Mutating a minibinder against a DUF4279 domain-containing protein

The target is a DUF4279 domain-containing protein from Pseudomonadota.

Target sequence: MATLNRALATLRVFGDDLQPDEISRLLGVKPSRSHCKGDVLSDRTGRIAKVGMWRLEATPMEPSDFNGQVASLLGSLTQDLITWANLADRYDVSLFCGWFMDEGNEGEDISPSTLLALGSRHIGLALDIYGPDGSSKNAAVPGEEEP

Starting binder sequence: MKKEIKITFKFIAKAGKVVYISFSALLKLAASKGFTEEQIKKLKVSIKITEIKPDPKDPKGKLLVIEVTLILILN

The predicted pose of the binder on its target:
Amino acid sequence: MATLNRALATLRVFGDDLQPDEISRLLGVKPSRSHCKGDVLSDRTGRIAKVGMWRLEATPMEPSDFNGQVASLLGSLTQDLITWANLADRYDVSLFCGWFMDEGNEGEDISPSTLLALGSRHIGLALDIYGPDGSSKNAAVPGEEEP
Amino acid sequence: MKKEIKITFKFIAKAGKVVYISFSALLKLAASKGFTEEQIKKLKVSIKITEIKPDPKDPKGKLLVIEVTLILILN
């Protein structure tokens, strides 16, 4: 079964000019991880951040519950929809989720409240889908798939 | 017994590529299909991977058939 319960939903904000402390102030919480564009990500390999990032992982839930994770995550953040609109206009704002599939014909239901909460905040869903052998980690071209 | 109105969209993505789905676009699509604001408050979305198949252009790669279904549940 492909389920979202094997990886935590993670709010991500990306931008070249992103300042993590400003994002934290606007959203009202500290991130799980953040960096500015140009930061050294690994001293061992010399990897440099190509874009600024701010990310916040949802609180784990037992049993795993995507809609519950979203509700808890957004409930801890600003409720000011104008702030969210300004963020989405300046930055790439998405909820990242991994699905692990054992078999085909598996998925997730997005409840009405979750759909409205994410949609009204202009938060997109970024899915990384893993097959049975774990080979899903390739470069993404996500904008090519339109509804 | 529940009644449902469903609208399903299919697309294909390469496994290992991040798939982006815009919830605001799904809400606008529902409005364009004639759902009222009150109906949209009850709108559920189902996202399913219905098929995993070999990528004919990449012997090690897989393609995913993804169905996104807008569901209005009538009480």

All structures here are predicted, and every statement about binding rests on computed assessments of their interfaces, not on measurement.

The first design makes V18T in a binder loop, where Val18 rests against the target's Ala126. The modelled interaction gets stronger. Thr18 keeps that contact and adds a hydrogen bond to the target's Asp128. Threonine is about the size of valine, so it probably gains a polar partner without disturbing the fit. This design becomes the baseline.

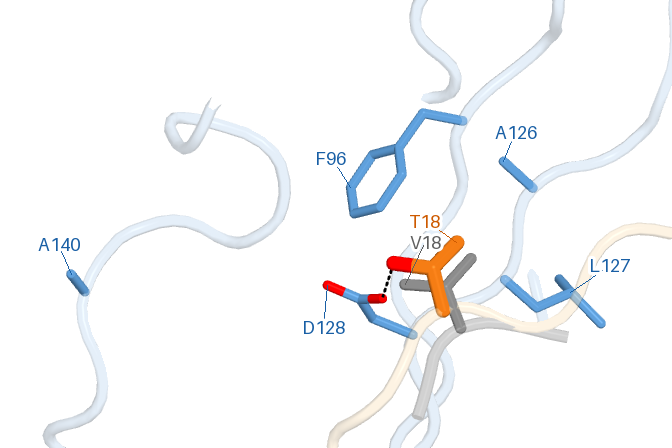
V18T near the target's Ala126 and Asp128, with the old side chain in gray, the new one in orange and target residues in blue. Here and below, any dashes link polar atoms that lie close in one sampled model; only those that persist from model to model count as bonds in the text.

V19N changes the neighboring position in the binder's second strand, where Val19 forms a backbone hydrogen bond with the target's Leu127. The mutation is expected to reduce affinity sharply, and no reliable bound arrangement emerges. The contacts do not explain this, since asparagine has the same backbone groups to offer. Val19 stays.

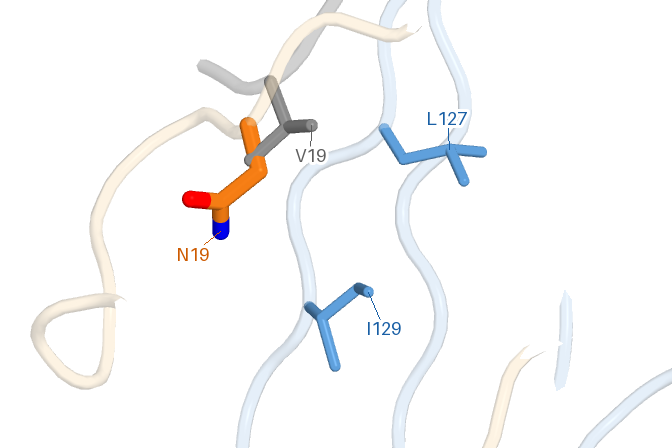
V19N beside the target's Leu127 and Ile129.

The next design combines S46I and K48A in the binder's third strand with L64I in its fourth. Ser46 hydrogen-bonds to the target's Asp109, while Lys48 lies against its Asn105 and Leu64 against its Ile129. The modelled interaction gets much weaker. Ile64 still reaches Ile129, but Ile46 and Ala48 only graze the target, and the binder's Ile21 loses contact with the target's Leu125. Removing polar side chains along this polar stretch is a plausible cause, though no single mutation can be blamed.

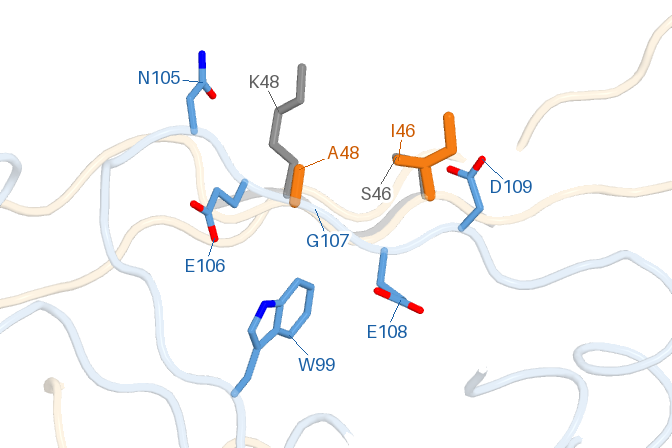
K48A and S46I along the target's Asn105 to Asp109.

F23R, L27A and K48S come together. In the binder's first helix, Phe23 sits against the target's Ile110, Leu115, Leu118 and Leu125, and Leu27 against its Leu115, Leu116 and Gly119. Lys48 touches the target's Asn105. A large drop in affinity is expected, with no dependable placement of the binder. Bringing a charge into a hydrophobic patch while trimming a nearby leucine may be responsible, but the effects cannot be separated.

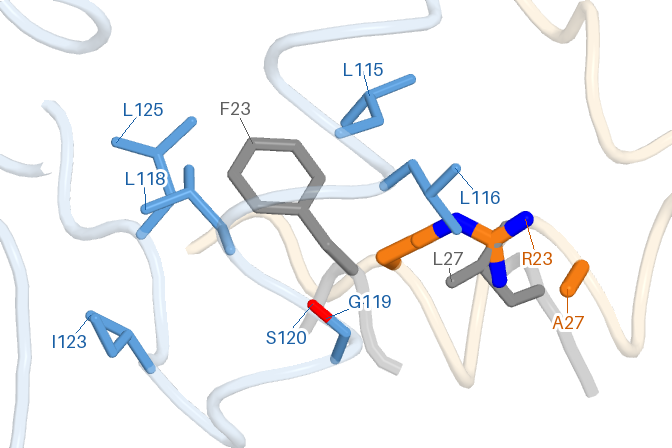
F23R and L27A facing the target's Leu115, Leu116, Leu118, Gly119 and Leu125.

Another design carries V19A, V45E and T50A. Val19 pairs its backbone with the target's Leu127. Val45, in the third strand, does likewise with the target's Ile110 and nestles against Ile110 and Leu115, while Thr50 just brushes the target's Asn105. The modelled interaction becomes far weaker, and the complex is too uncertain to read. Glutamate in a hydrophobic spot is a suspect, although this design cannot single it out.

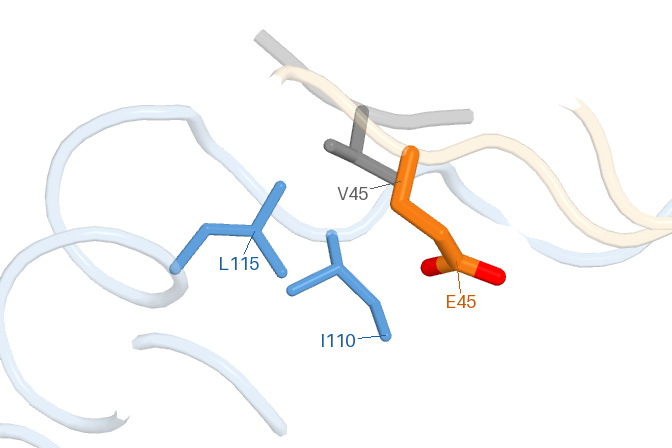
V45E beside the target's Ile110 and Leu115.

V45E is then made alone, replacing the valine that contacts the target's Ile110 and Leu115. It too is expected to reduce affinity greatly, again without a credible bound structure. This mutation is therefore enough to disrupt the prediction, probably because a carboxylate would give up water and find no polar partner among these side chains. The baseline still has only V18T.

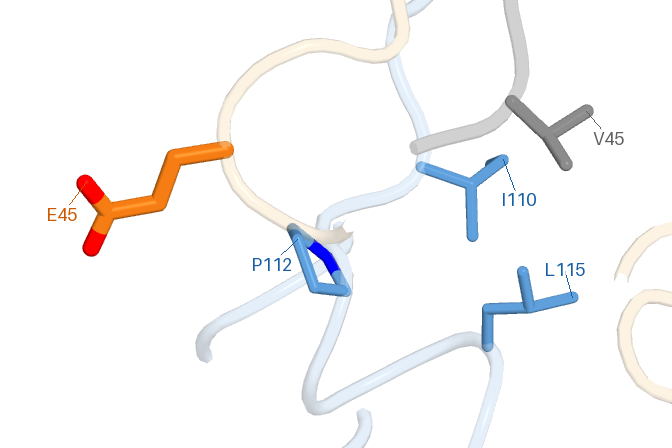
V45E laid onto the baseline's pose, near the target's Ile110, Pro112 and Leu115.

I49V shortens a third-strand residue that touches the target's Trp99, Met101 and Ile129 and shares a backbone hydrogen bond with its Glu106. The modelled interaction strengthens. Val49 keeps these contacts and restores a backbone bond to Asn105 seen in the starting design. The binder's Gly16 also gains a backbone bond to the target's Ile129, and its Ile52 meets the target's Glu103 and Gly104. The smaller side chain may let the chains settle closer together. I49V joins the baseline.

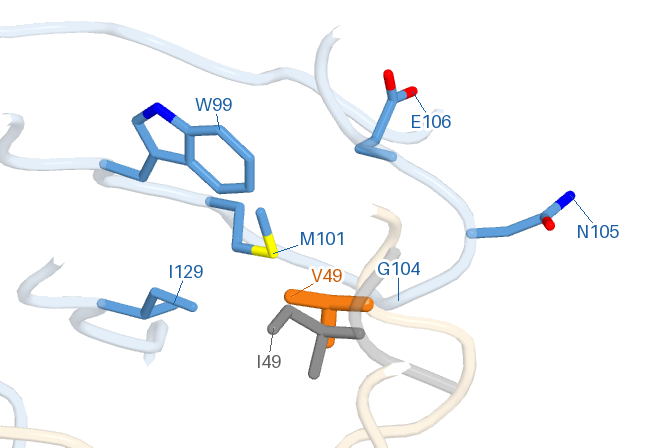
I49V among the target's Trp99, Met101, Asn105, Glu106 and Ile129.

A15M, Y20R and K48R are introduced together. Ala15, in a binder loop, hardly reaches the target's Ile129, Tyr20 in the second strand lies on its Ala126, and Lys48 touches and hydrogen-bonds to its Asn105. The combination is expected to enhance affinity. Met15 extends to the target's Tyr130 and Gly131. Arg20 forms a salt bridge with the target's Asp92, despite the like charge of the target's Arg12 nearby. Arg48 bonds to the backbone of Asn105 and lies along Glu106 and Gly107, while the binder's Ile52 loses the target's Met101. Any of the new contacts could contribute, and all three mutations enter the baseline.

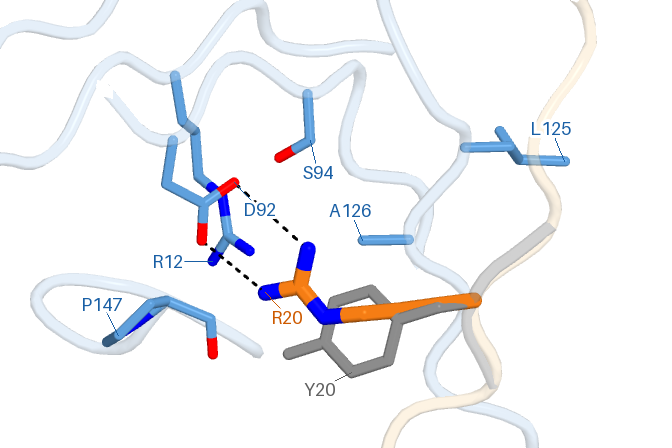
Y20R near the target's Arg12, Asp92 and Ala126.

V45L enlarges the binder side chain that meets the target's Ile110 and Leu115. The modelled interaction is essentially unchanged. Leu45 preserves both contacts and the backbone bond, and the binder's Phe23 picks up the target's Gly124. Set beside V45E, this suggests that hydrophobic character matters more here than exact size. The baseline keeps valine.

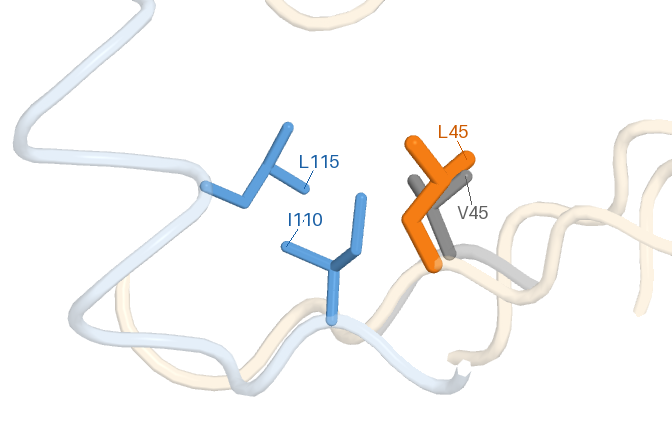
V45L against the target's Ile110 and Leu115.

The following design joins V19N, F23P and S24L. Val19 bonds to the backbone of the target's Leu127, Phe23 covers the hydrophobic patch around its Leu115, and Ser24 touches its Gly119. Expected affinity stays about level, and the mutations are not kept. Asn19 retains the backbone bond and adds a side-chain bond to the Leu127 backbone. Pro23 meets the target's Leu118, Gly124 and Leu125, and Leu24 reaches its His122 as well as Gly119. Gains and losses may cancel. Asparagine at 19 is evidently tolerated in this setting, so its earlier result seems to depend on the surrounding sequence.

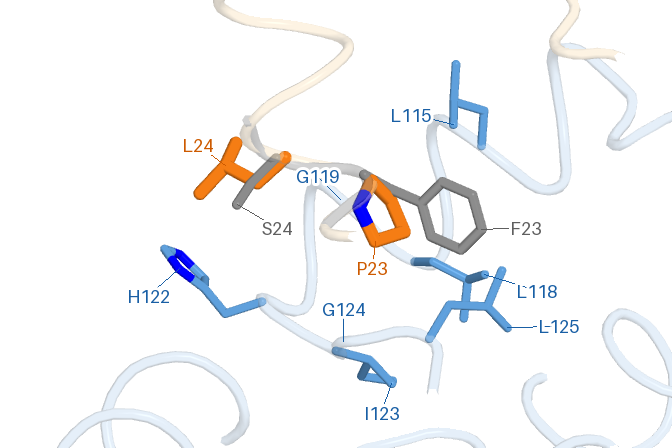
F23P and S24L near the target's Leu118, Gly119, His122, Gly124 and Leu125.

F23P alone removes the ring that contacts the target's Ile110, Leu115, Leu118 and Leu125. The modelled interaction holds steady. Pro23 touches only Leu118 and Gly124, while the binder's Lys44 gains the target's Asp109. Proline is nonpolar and often fits near the start of a helix, which may offset the lost packing. Phe23 remains in the baseline.

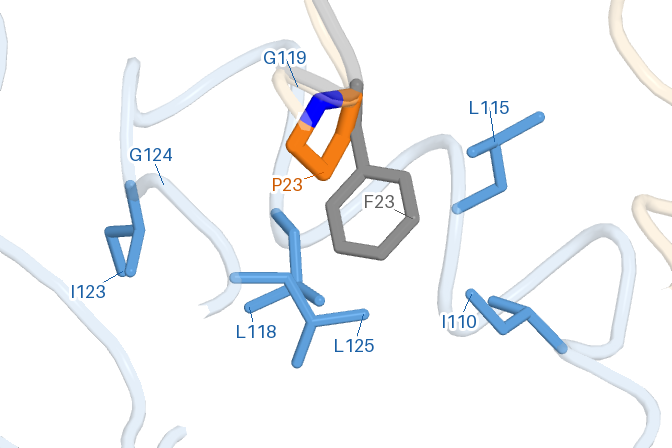
F23P facing the target's Ile110, Leu115, Leu118, Gly124 and Leu125.

K60N alters a binder loop residue with no consistent target contact. No real change in affinity is expected. Asn60 also stays clear of the target, which likely explains the result, and the mutation is set aside.

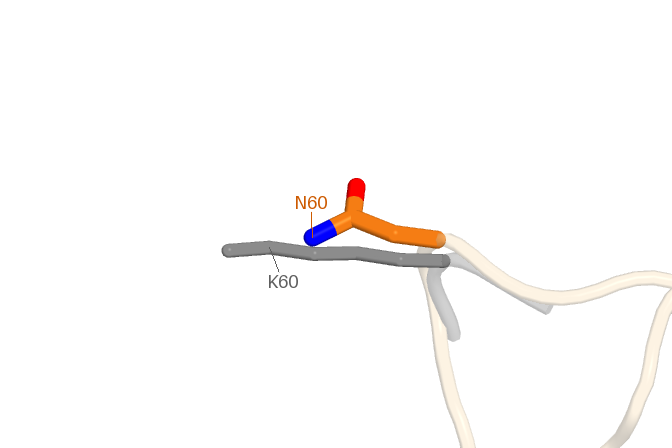
K60N, with no target residue close enough to be drawn.

I47R lies in the binder's third strand, where Ile47 leans on the target's Trp99 and Ile110 and pairs its backbone with Glu108. The modelled interaction weakens drastically, leaving no trustworthy complex. A long, charged side chain probably cannot be accommodated on this hydrophobic surface, much as with glutamate at 45. Ile47 is retained.

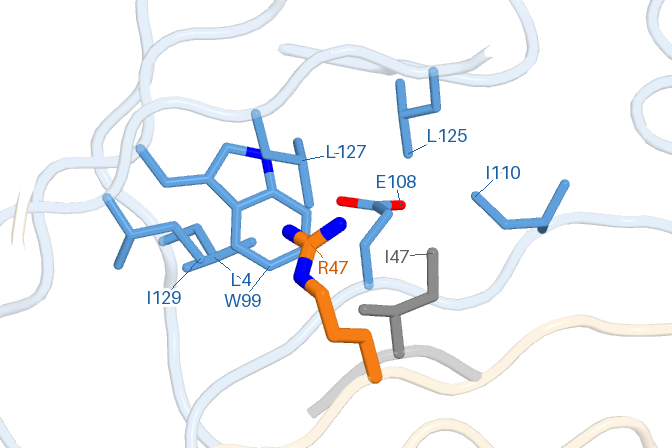
I47R laid onto the baseline's pose, among the target's Trp99, Glu108, Ile110 and Leu127.

V19N and V45L are now combined with I73T. Val19 pairs with the target's Leu127, Val45 contacts its Ile110 and Leu115, and Ile73 in the fourth strand has no lasting target contact. Predicted affinity hardly moves. Asn19 again adds a bond to the Leu127 backbone, Leu45 keeps valine's contacts, and Thr73 stays away from the target. Strand pairing and hydrophobic packing largely survive, which may explain the tie. The baseline stands.

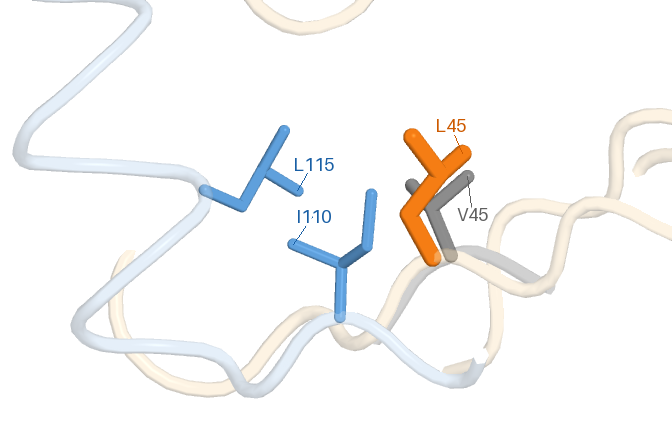
V45L next to the target's Ile110 and Leu115.

M15L replaces the loop methionine that touches the target's Tyr130 and Gly131. The modelled interaction is about as strong as before. Leu15 contacts Ile129 instead, while the binder's Val45 and Val49 lose their packing against the target's Ile110 and Ile129, respectively. Either large nonpolar residue seems to serve, and Met15 stays.

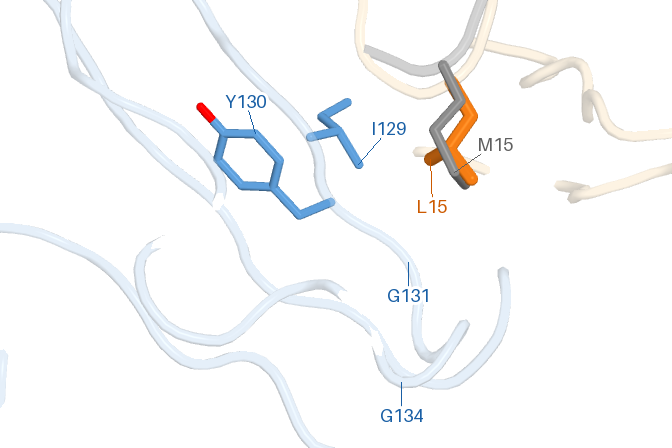
M15L near the target's Ile129, Tyr130 and Gly131.

K44L changes a third-strand lysine that rests on the target's Pro112. It is expected to leave affinity much the same. Leu44 touches the target's Asp109 instead, suggesting that the lysine's charge contributes little in this baseline. The mutation is not adopted.

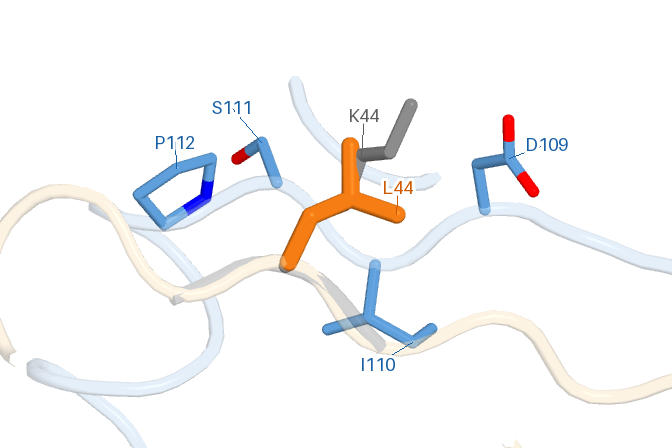
K44L beside the target's Asp109 and Pro112.

M15A, F23L and R48K form another design. Met15 contacts the target's Tyr130 and Gly131, Phe23 its hydrophobic patch, and Arg48 its Asn105 to Gly107. The modelled interaction gets much weaker. Ala15 and Lys48 only skim the target, and Leu23 keeps Leu115, Leu118 and Leu125 but loses Ile110. Since even proline is tolerated at 23, undoing the earlier mutations at 15 and 48 may be the larger cost, though none of the three is isolated. The baseline is unchanged.

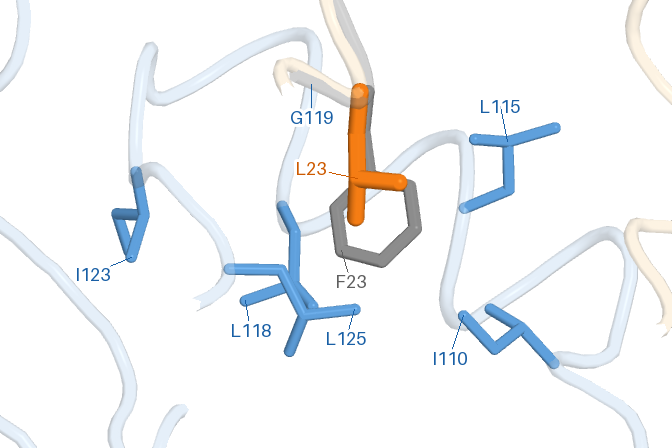
F23L facing the target's Ile110, Leu115, Leu118 and Leu125.

V19Q replaces the valine whose backbone pairs with the target's Leu127. Expected affinity is roughly equal to the baseline's. Gln19 keeps the pairing, while the binder's Arg48 trades its bond to the target's Asn105 for a salt bridge with Asp109. The contact at 19 runs through the backbone, which may explain the tolerance. Val19 is kept.

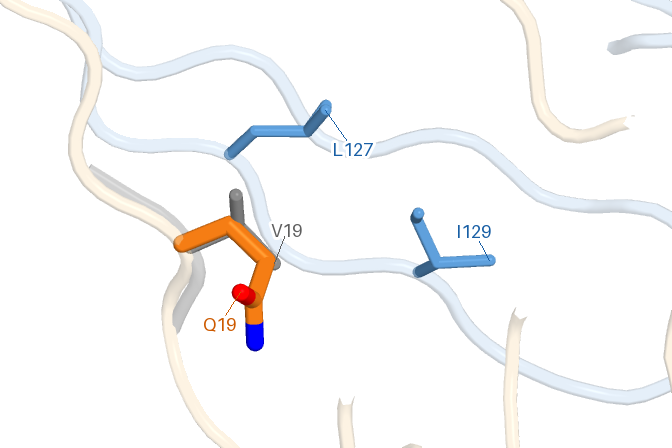
V19Q beside the target's Leu127 and Ile129.

The best design overall carries A15M, V18T, Y20R, K48R and I49V. Its interface is confidently predicted, and its modelled interaction is far stronger than that of the starting design.

Final binder sequence: MKKEIKITFKFIAKMGKTVRISFSALLKLAASKGFTEEQIKKLKVSIRVTEIKPDPKDPKGKLLVIEVTLILILN

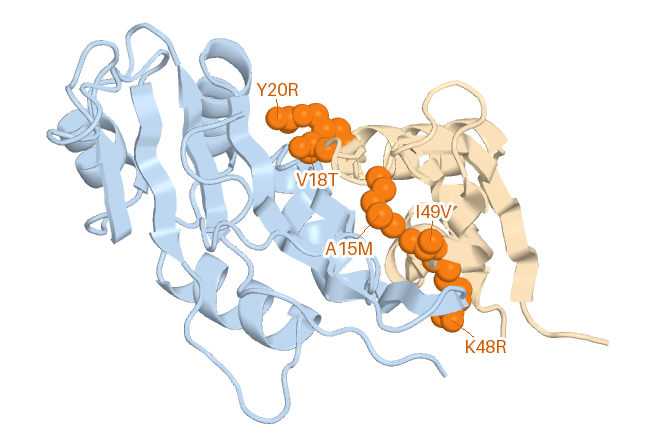
The whole final complex, with the target in pale blue, the binder in pale orange and side chains that differ from the start as orange spheres.

The predictions favor a binder that pairs its backbone with two stretches of this target: binder positions 19 and 21 with Leu127 and Leu125, and positions 45, 47 and 49 with the run from Ile110 to Asn105. They favor hydrophobic side chains facing the target's Trp99, Met101, Ile110 and Leu115, with valine or leucine at 45, isoleucine at 47 and compact valine at 49. Positions 23 and 27 cover the target's helix with nonpolar groups, though 23 need not be aromatic.

Around this core, the predictions favor threonine at 18 for the target's Asp128. Methionine at 15, arginine at 20 near the target's Asp92 and arginine at 48 along its Asn105 to Gly107 are favored as a set, with leucine an equal option at 15. Positions 44 and 60 tolerate the substitutions tried, while tolerance at 19 appears to depend on context. The clearest things to avoid are glutamate at 45 and arginine at 47, both charges aimed at hydrophobic surface. Combinations that strip the polar side chains from 46 and 48, or put a charge at 23 while shrinking 27, are also disfavored.